# Mutating a minibinder against an Aeromonas LprI-like protein

The target is the lysozyme inhibitor LprI-like N-terminal domain-containing protein from Aeromonas.

Target sequence: MKRLSFALFFISLSVFSNTDRNCDISAPSTNLAACYESKSKQADAELNKTYNNLKSTLLSSGYDKQSKEKYWSQLVQSQRYWIKLRDAQCYARGAFFEDSSIAQLIEIKKCLMNITKERVFFLNNEIQFIHDLP

Starting binder sequence: DENDPWDQERREQSRRIRLQTAKFYSKELIKFLEEAKKSGKPLTEEEKKQIANLIALIIKALSE

Predicted complex (target, then binder):
């Protein structure tokens, strides 16, 4: 019947629209894990975007080539140390959960998302620092 | 940028995390199958759905 097909279509659209803001803690645990995976991927994309914006801001600044290269070399190293630190911290949180459980995966993915968002904030502050240089 | 050391590190880390995520779902799938074998009971419809979902999540993790 046309009405039945129409109602099912609308219900599906509503469900998809509501999942992007917060992960539903009452959802099945594999869905919750997938939600935090999606949020972590979004944070990773924002991090990479902000990293590229920082590079562009540095390159367009009026400072000499040697200063820019020195700053960027150290910034890149800080990123490489940071991602290893992030992963170690998040897997450490996993120690309080049963090994290979979905609950452990949820905690790790949530941690990865949150710490990555904190790093985005740091890189935005670096962009502002470069803008504020004399 | 493929020549950026950060892009190389980020892609390697993403690959390791995706493989680890697939490993987590695979271990959960094996755990379900071992419990079903031990119980001797037929799989419920809900259990079949969860197994199919775990397989889909493994494939998704490996394909991204």
């Amino acid at each position: 019947m046309k009405r039945l097909s129409f109602a099912l279509f609308f219900i599906s659209l509503s469900v998809f629209s509501n999942t992007d803001r917060n992960c539903d803690i009452s959802a099945p645990s594999t869905n919750l894990a997938a939600c935090y995976e999606s949020k972590s991927k979004q944070a990773d994309a924002e991090l990479n975007k902000t990293y590229n914006n920082l590079k562009s801001t540095l390159l367009s600044s009026g400072y000499d080539k040697q200063s820019k290269e020195k700053y960027w070399s150290q910034l890149v190293q800080s990123q490489r140390y940071w991602i290893k630190l992030r992963d170690a911290q998040c897997y450490a949180r996993g120690a309080f959960f049963e090994d290979s459980s979905i609950a452990q995966l949820i905690e790790i993915k949530k941690c990865l998302m949150n710490i990555t968002k904190e790093r985005v904030f740091f890189l935005n502050n670096e962009i502002q620092f470069i803008h504020d240089l004399p | 940028d493929e020549n950026d050391p950060w892009d190389q590190e980020r892609r390697e880390q993403s690959r390791r995390i995706r493989l680890q995520t697939a490993k987590f779902y695979s271990k959960e799938l094996i755990k379900f199958l071992e419990e079903a074998k031990k119980s001797g009971k037929p799989l419920t419809e809900e259990e079949k759905k969860q197994i199919a979902n775990l397989i889909a999540l493994i494939i998704k993790a490996l394909s991204e």

All structures and outcomes below are computed predictions, untested by experiment.

## 1. Candidate Q13S

Gln13, in the binder's first helix, rests against target Ile83. With Q13S, predicted binding rises sharply over the starting sequence.

Ser13 keeps that contact and hydrogen-bonds to target Arg86 and Asp87. Binder Trp6 also gains a hydrogen bond to target Asn48, and binder Glu9 reaches target Ile83 and Lys84. The shorter side chain probably lets the helix settle closer. This candidate becomes the parent sequence, the best design so far, on which further mutations are made.

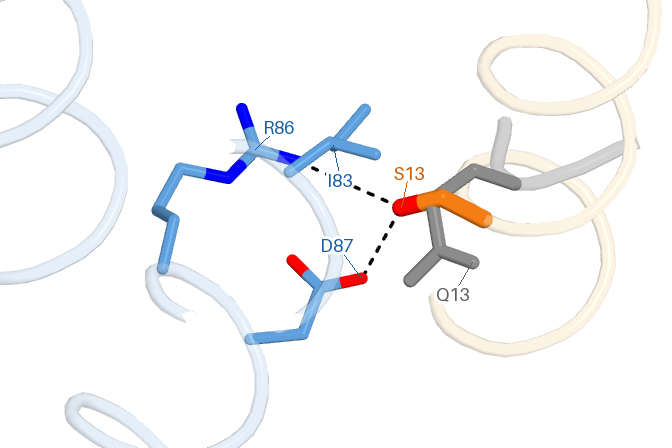
Q13S, with the old side chain in gray, the new one in orange, and target Ile83, Arg86 and Asp87 in blue. Only one of the repeated predictions is pictured each time, with dashes for its possible hydrogen bonds; a bond that most other predictions lack is treated as absent in the text.

## 2. Candidate E9A+Q20N

Binder Glu9 touches target Ile83 and forms salt bridges with Arg80 and Lys84, while binder Gln20 lies against target Tyr91. The candidate is predicted to bind on par with the parent sequence, which is retained.

Ala9 only grazes the target, and Asn20 adds a hydrogen bond to Tyr91. Either the salt bridges contribute little or the new bond offsets their loss.

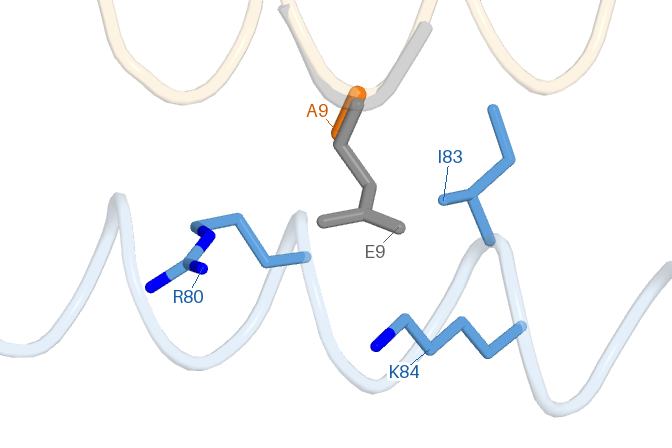
E9A beside target Arg80, Ile83 and Lys84.

## 3. Candidate Q20N+F24I

Binder Gln20 contacts target Tyr91, and a turn further along, binder Phe24 covers target Ser100, Gln104, Leu105 and Ile108. Together the mutations favor binding in the model.

Asn20 stays against Tyr91. Ile24 trades Gln104 and Ile108 for target Ser101 and Ile102, and binder Lys27 loses its hydrogen bond to Ser100. A branched side chain may fit this junction of loop and helix well, but neither mutation is isolated. Both enter the parent sequence.

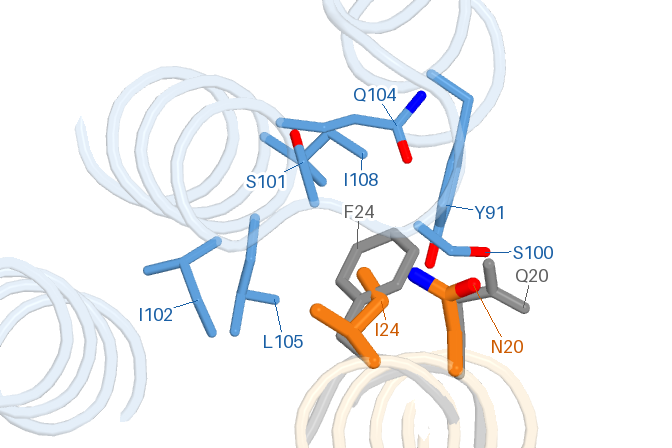
Q20N+F24I with target Tyr91, Ser100, Ser101, Ile102, Gln104, Leu105 and Ile108.

## 4. Candidate W6Q+S13Y

Binder Trp6 nestles among target Leu47, Tyr51, Gln79, Trp82 and Ile83, and binder Ser13 bonds to target Arg86 and Asp87. With W6Q+S13Y in place, the binder is expected to fall far short of the parent sequence.

The model cannot place this candidate reliably, so its contacts are unknown. Removing a large aromatic ring and crowding position 13 are both plausible causes.

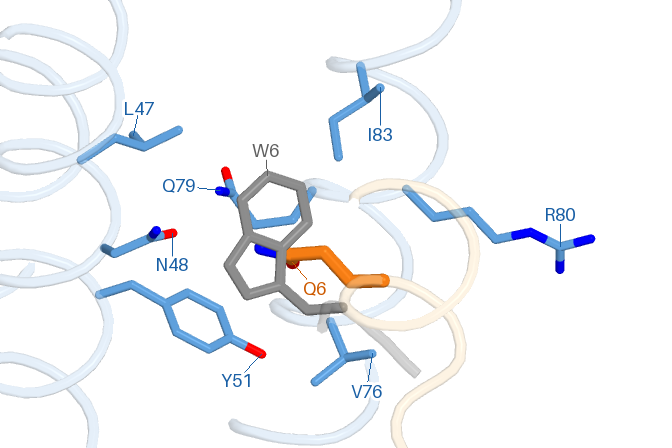
W6Q among target Leu47, Asn48, Tyr51, Gln79 and Ile83.

## 5. Candidate S13K

Here binder Ser13, which meets target Ile83, Arg86 and Asp87, changes alone. Predicted binding drops steeply from that of the parent sequence.

Lys13 forms a salt bridge with Asp87, but the serine's hydrogen bonds vanish and binder Arg16 loses its own bridge to Asp87. Binder Pro5 leaves target Val76, and binder Trp6 loses its bond to target Asn48. The long side chain seems to displace the helix, a cost that a matching charge does not repay.

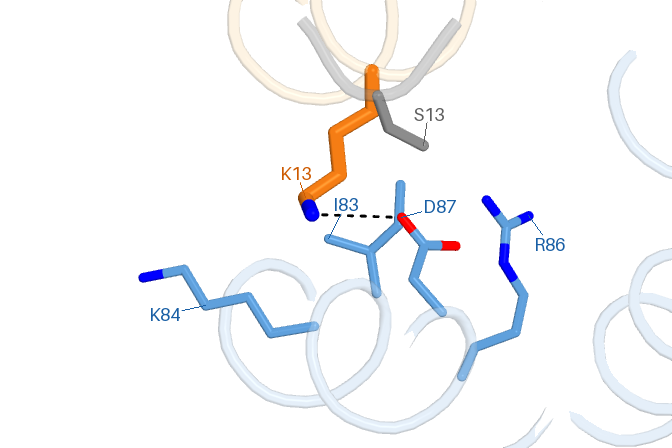
S13K near target Ile83, Lys84, Arg86 and Asp87.

## 6. Candidate Y25F+L54F

Binder Tyr25 lies on target Ile102 and Leu105, while Leu54, in the binder's second helix, skims target Thr30. Computed binding is about as tight as before, so the parent sequence stands.

Phe25 keeps the tyrosine's contacts and adds target Ala33, suggesting that the hydroxyl is dispensable. Phe54 remains marginal. New hydrogen bonds elsewhere, to target Ser100 and Lys41, bring no evident benefit.

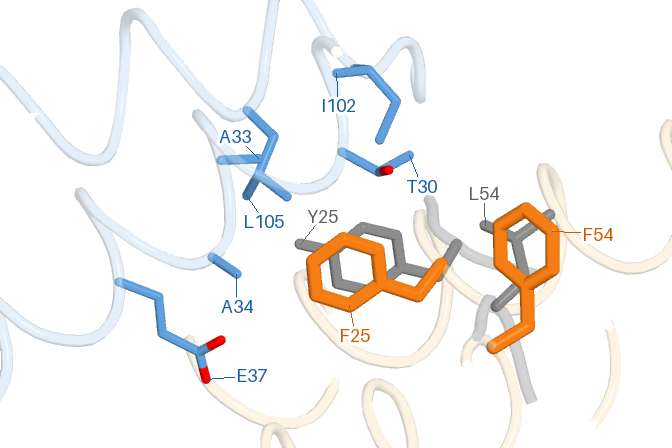
Y25F+L54F with target Thr30, Ala33, Ile102 and Leu105.

## 7. Candidate Y25L+K60S

Binder Tyr25, on target Ile102 and Leu105, now changes along with binder Lys60, which brushes target Lys41. The pair has a neutral influence on predicted binding and is not kept.

Leu25 holds only Leu105, while Ser60 hydrogen-bonds to Lys41. An aliphatic side chain may suffice at position 25, although gains elsewhere, including a bond from binder Asn20 to target Tyr91, could mask a cost.

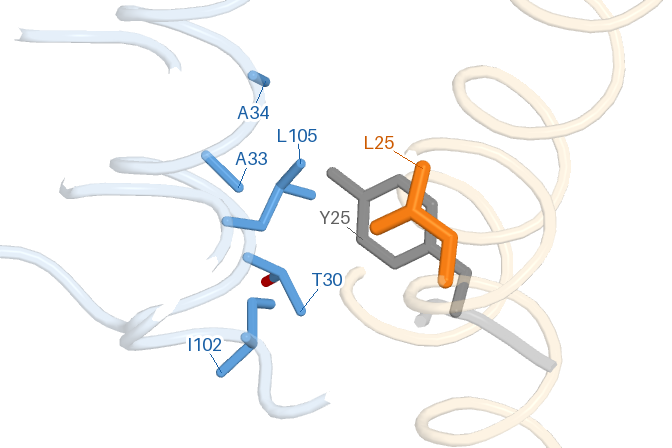
Y25L near target Ala33, Ile102 and Leu105.

## 8. Candidate W6M+R16Y

Binder Trp6 fills the site around target Tyr51 and Trp82, and binder Arg16 pairs with target Asp87. With both mutations, the modelled binder underperforms the parent sequence.

Met6 reaches only target Tyr51 and Gln79. Tyr16 leans on target Tyr91 but cannot form the salt bridge. Poorer filling at position 6 and the lost charge pair may each contribute.

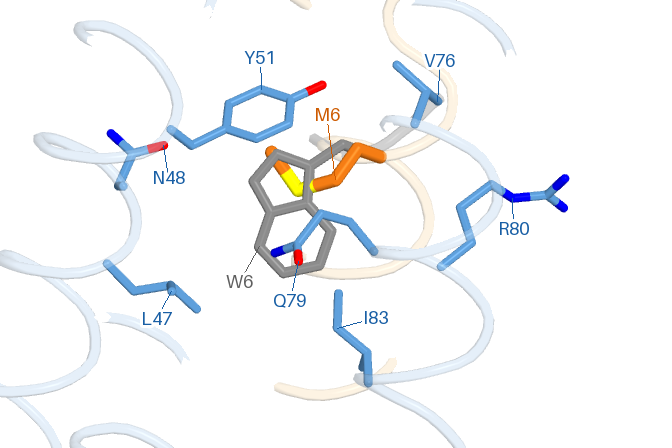
W6M among target Leu47, Tyr51, Gln79 and Ile83.

## 9. Candidate D4V+I24R

Asp4, in the binder's opening loop, hydrogen-bonds to target Tyr51, and binder Ile24 sits against target Ser100, Ser101, Ile102 and Leu105. Predicted binding is far below that of the parent sequence.

Val4 makes no lasting contact, and binder Pro5 leaves target Val76. Arg24 bonds to target Gln104 but gives up Ser101 and Ile102. The candidate probably suffers at both ends of the helix, with a loosened loop at one and a charge against nonpolar surface at the other.

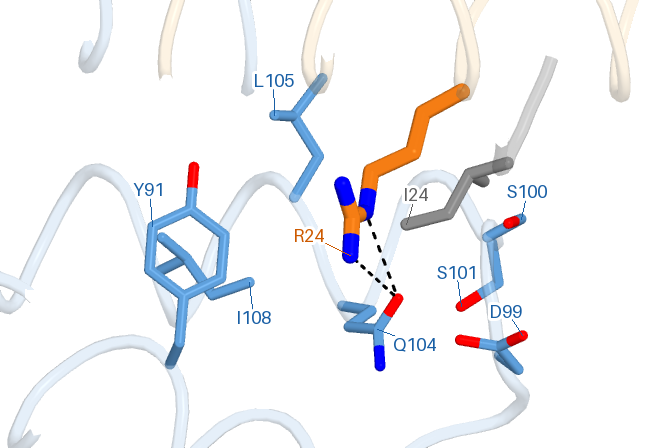
I24R with target Ser100, Ser101, Gln104 and Leu105.

## 10. Candidate D7N+T21D

Binder Asp7 scarcely reaches target Asn48, while binder Thr21 touches target Leu105 and hydrogen-bonds to Lys109. Affinity is expected to be on par with the parent sequence, which stays unchanged.

Asn7 remains peripheral. Asp21 forms a salt bridge with Lys109, but leaves Leu105 and lies near the negative charge of target Glu37. These effects plausibly cancel.

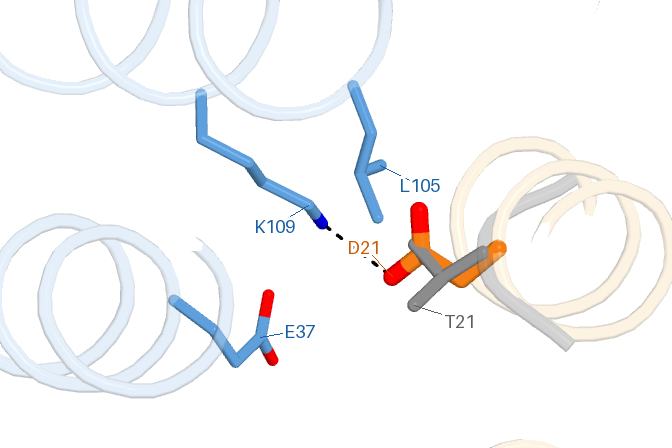
T21D with target Glu37, Leu105 and Lys109.

## 11. Candidate R10E+E28W

Binder Arg10 contacts target Asn48, and binder Glu28 contacts target Ile102. Relative to the parent sequence, these mutations are predicted to disfavor binding.

Glu10 shifts to target Ile83, while Trp28 stays on Ile102. Binder Ile24 loses target Ser101, and binder Lys60 approaches the similarly charged target Lys41. Losing the Asn48 contact may matter, but the cost cannot be assigned to either mutation.

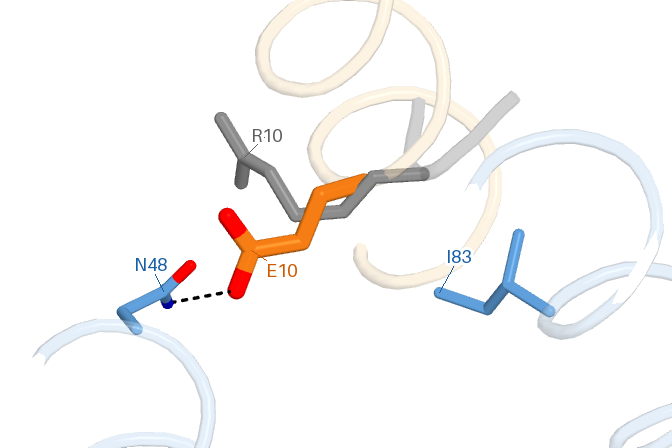
R10E with target Asn48 and Ile83.

## 12. Candidate R10H+Y25Q

Binder Arg10 lies beside target Asn48, and binder Tyr25 covers target Ile102 and Leu105. With R10H+Y25Q in place, the binder is computed to trail the parent sequence.

His10 leaves Asn48, hydrogen-bonds to target Asp44 and touches Ile83. Gln25 retains only Leu105. A polar amide is probably a poor cover for this hydrophobic patch, though removing the arginine may also count.

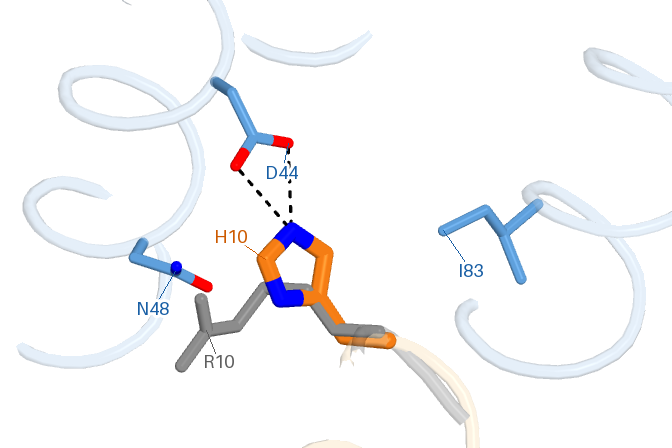
R10H with target Asp44, Asn48 and Ile83.

## 13. Candidate E9F

Binder Glu9 bridges target Arg80 and Lys84 and touches Ile83. E9F leaves predicted binding flat, and the parent sequence is kept.

Phe9 lies against target Val76 and Arg80, and binder Asp4 gains a salt bridge to target Lys55. Salt bridges near a protein's surface often yield little because water competes for the charges, which may explain why those of Glu9 are replaceable.

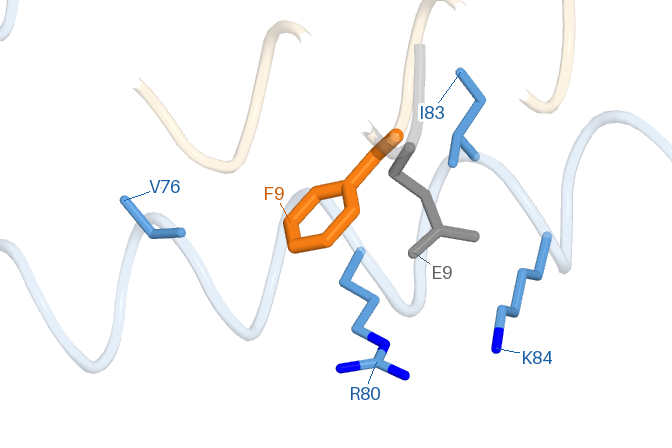
E9F with target Val76, Arg80, Ile83 and Lys84.

## 14. Candidate I24L+Y25D

Binder Ile24 and Tyr25 both rest on target Ile102 and Leu105. This candidate is predicted to bind much more loosely than the parent sequence.

Leu24 preserves the isoleucine's contacts, whereas Asp25 has no stable partner and binder Thr21 loses Leu105. The aspartate is the likelier cause, since stripping water from a carboxylate beside nonpolar residues is costly, but it is not tested alone.

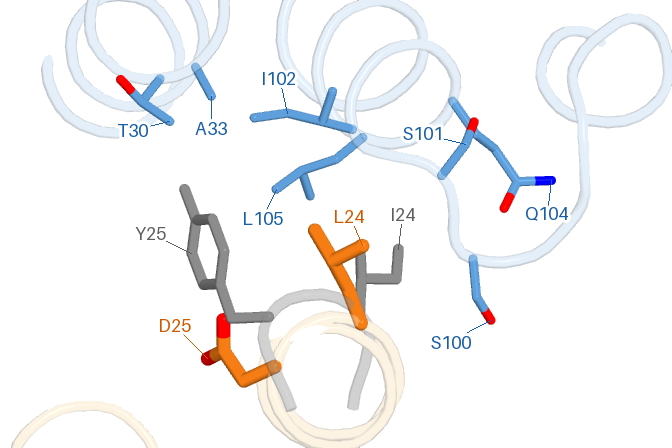
I24L+Y25D with target Ser100, Ser101, Ile102 and Leu105.

## 15. Candidate E9Y

Binder Glu9, the partner of target Arg80, Ile83 and Lys84, now becomes tyrosine. The mutation is neutral for modelled binding and is not adopted.

Tyr9 touches only Arg80, and binder Asp4 again pairs with target Lys55. Position 9 appears tolerant of quite different side chains.

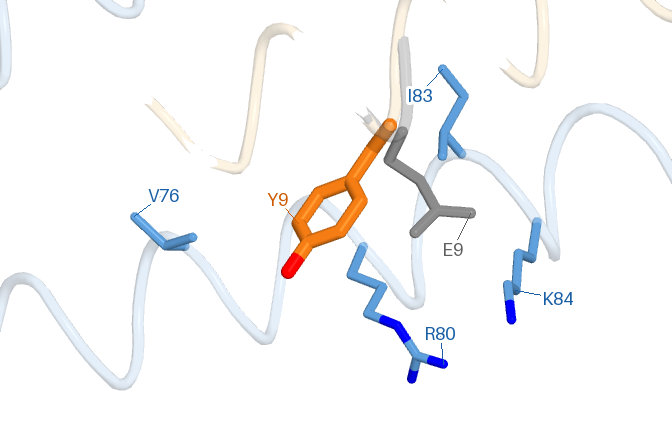
E9Y with target Val76, Arg80, Ile83 and Lys84.

## 16. Candidate W6Y+I30T

Binder Trp6 contacts target Leu47, Asn48, Tyr51, Gln79, Trp82 and Ile83, while binder Ile30 has no regular target partner. With W6Y+I30T, the binder is predicted to match the parent sequence, which remains in place.

Tyr6 keeps Tyr51, Gln79 and Ile83, and Thr30 stays off the interface. Set beside the glutamine and methionine candidates, this suggests that an aromatic ring supplies much of what the site needs.

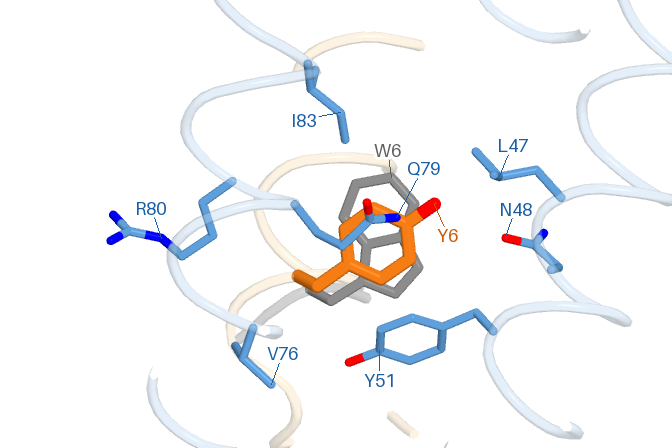
W6Y among target Leu47, Asn48, Tyr51, Gln79 and Ile83.

## 17. Candidate D4F+K23L

Binder Asp4 hydrogen-bonds to target Tyr51, and binder Lys23 only just reaches target Ser100. Predicted binding goes down relative to the parent sequence.

Neither new side chain holds a contact, and binder Trp6 loses its bond to target Asn48, as it also does in the candidate carrying D4V. Asp4 may therefore help position this end of the binder, although a cost from K23L cannot be excluded.

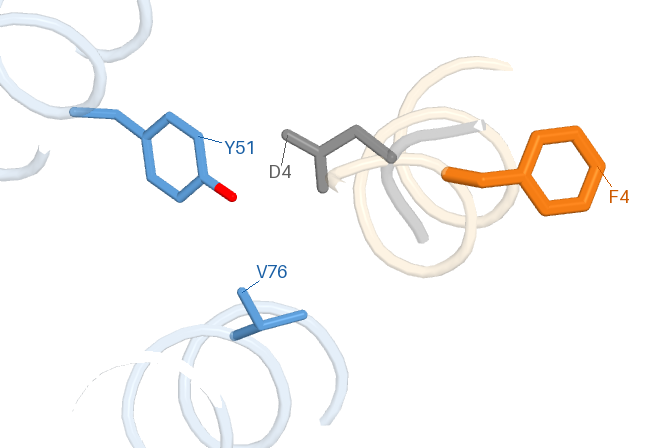
D4F near target Tyr51 and Val76.

## 18. Candidate F32Q+N53L

Binder Phe32 makes no consistent target contact, and Asn53, in the binder's second helix, grazes target Thr30. The candidate is predicted to bind more tightly than the parent sequence.

Leu53 settles against target Thr30 and Asn31, while binder Leu54 and Leu57 engage target Thr30 and Ala34, respectively. Gln32 remains out of contact. Closer packing of the second helix is the likely reason, though F32Q could act indirectly. Both mutations join the parent sequence.

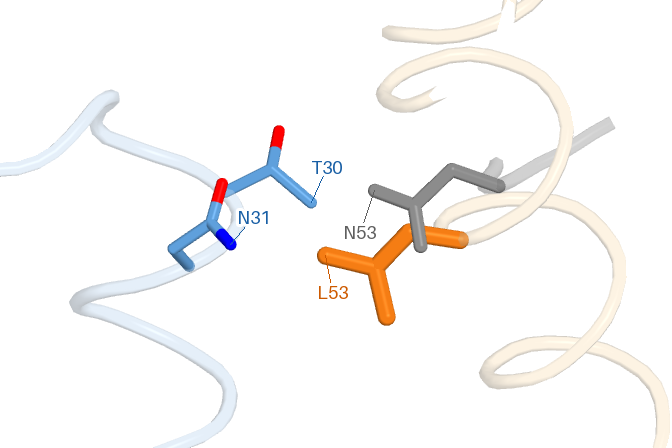
N53L beside target Thr30 and Asn31.

## 19. Candidate E9A+I24F

Binder Glu9 pairs with target Arg80 and Lys84, and binder Ile24 meets target Ser100, Ser101, Ile102 and Leu105. The mutations have little net influence on predicted binding, and the parent sequence is retained.

Ala9 still touches Arg80, and Phe24 exchanges Ile102 for target Gln104. Position 24 apparently accepts either hydrophobic residue, which cautions against crediting F24I alone for the gain in candidate 3.

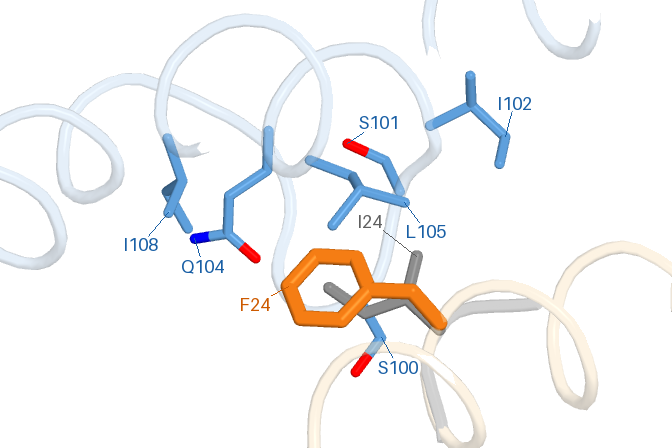
I24F with target Ser100, Ser101, Ile102, Gln104 and Leu105.

## The final design and what the target favors

The best design carries Q13S+Q20N+F24I+F32Q+N53L. It is predicted to bind far better than the starting sequence, and its interface is modelled with confidence.

Final binder sequence: DENDPWDQERRESSRRIRLNTAKIYSKELIKQLEEAKKSGKPLTEEEKKQIALLIALIIKALSE

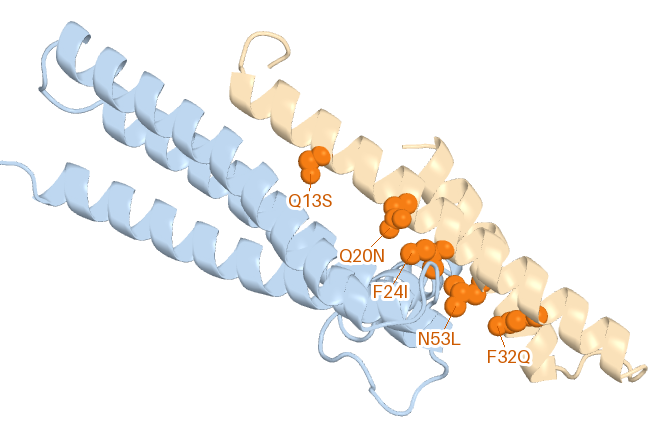
The final complex, with the target in pale blue, the binder in pale orange and side chains that differ from the start as orange spheres.

The clearest preference in the predictions is for a small hydrogen-bonding residue at binder position 13, where serine faces target Arg86 and Asp87. Most other preferences rest on paired mutations and are less certain. Near target Tyr51, the predictions favor a binder with Asp4 and an aromatic ring at position 6. They also favor keeping binder Arg10 by target Asn48, binder Arg16 by target Asp87, and binder Asn20 by target Tyr91.

Target Ile102 and Leu105 appear to want hydrophobic partners at binder positions 24 and 25, and leucine at binder position 53 extends the packing to target Thr30 and Asn31. Binder position 9 is permissive despite its salt bridges. The predictions argue against long or bulky side chains at binder position 13, nonaromatic ones at 6, hydrophobic replacements at 4, and charges at 24 or 25.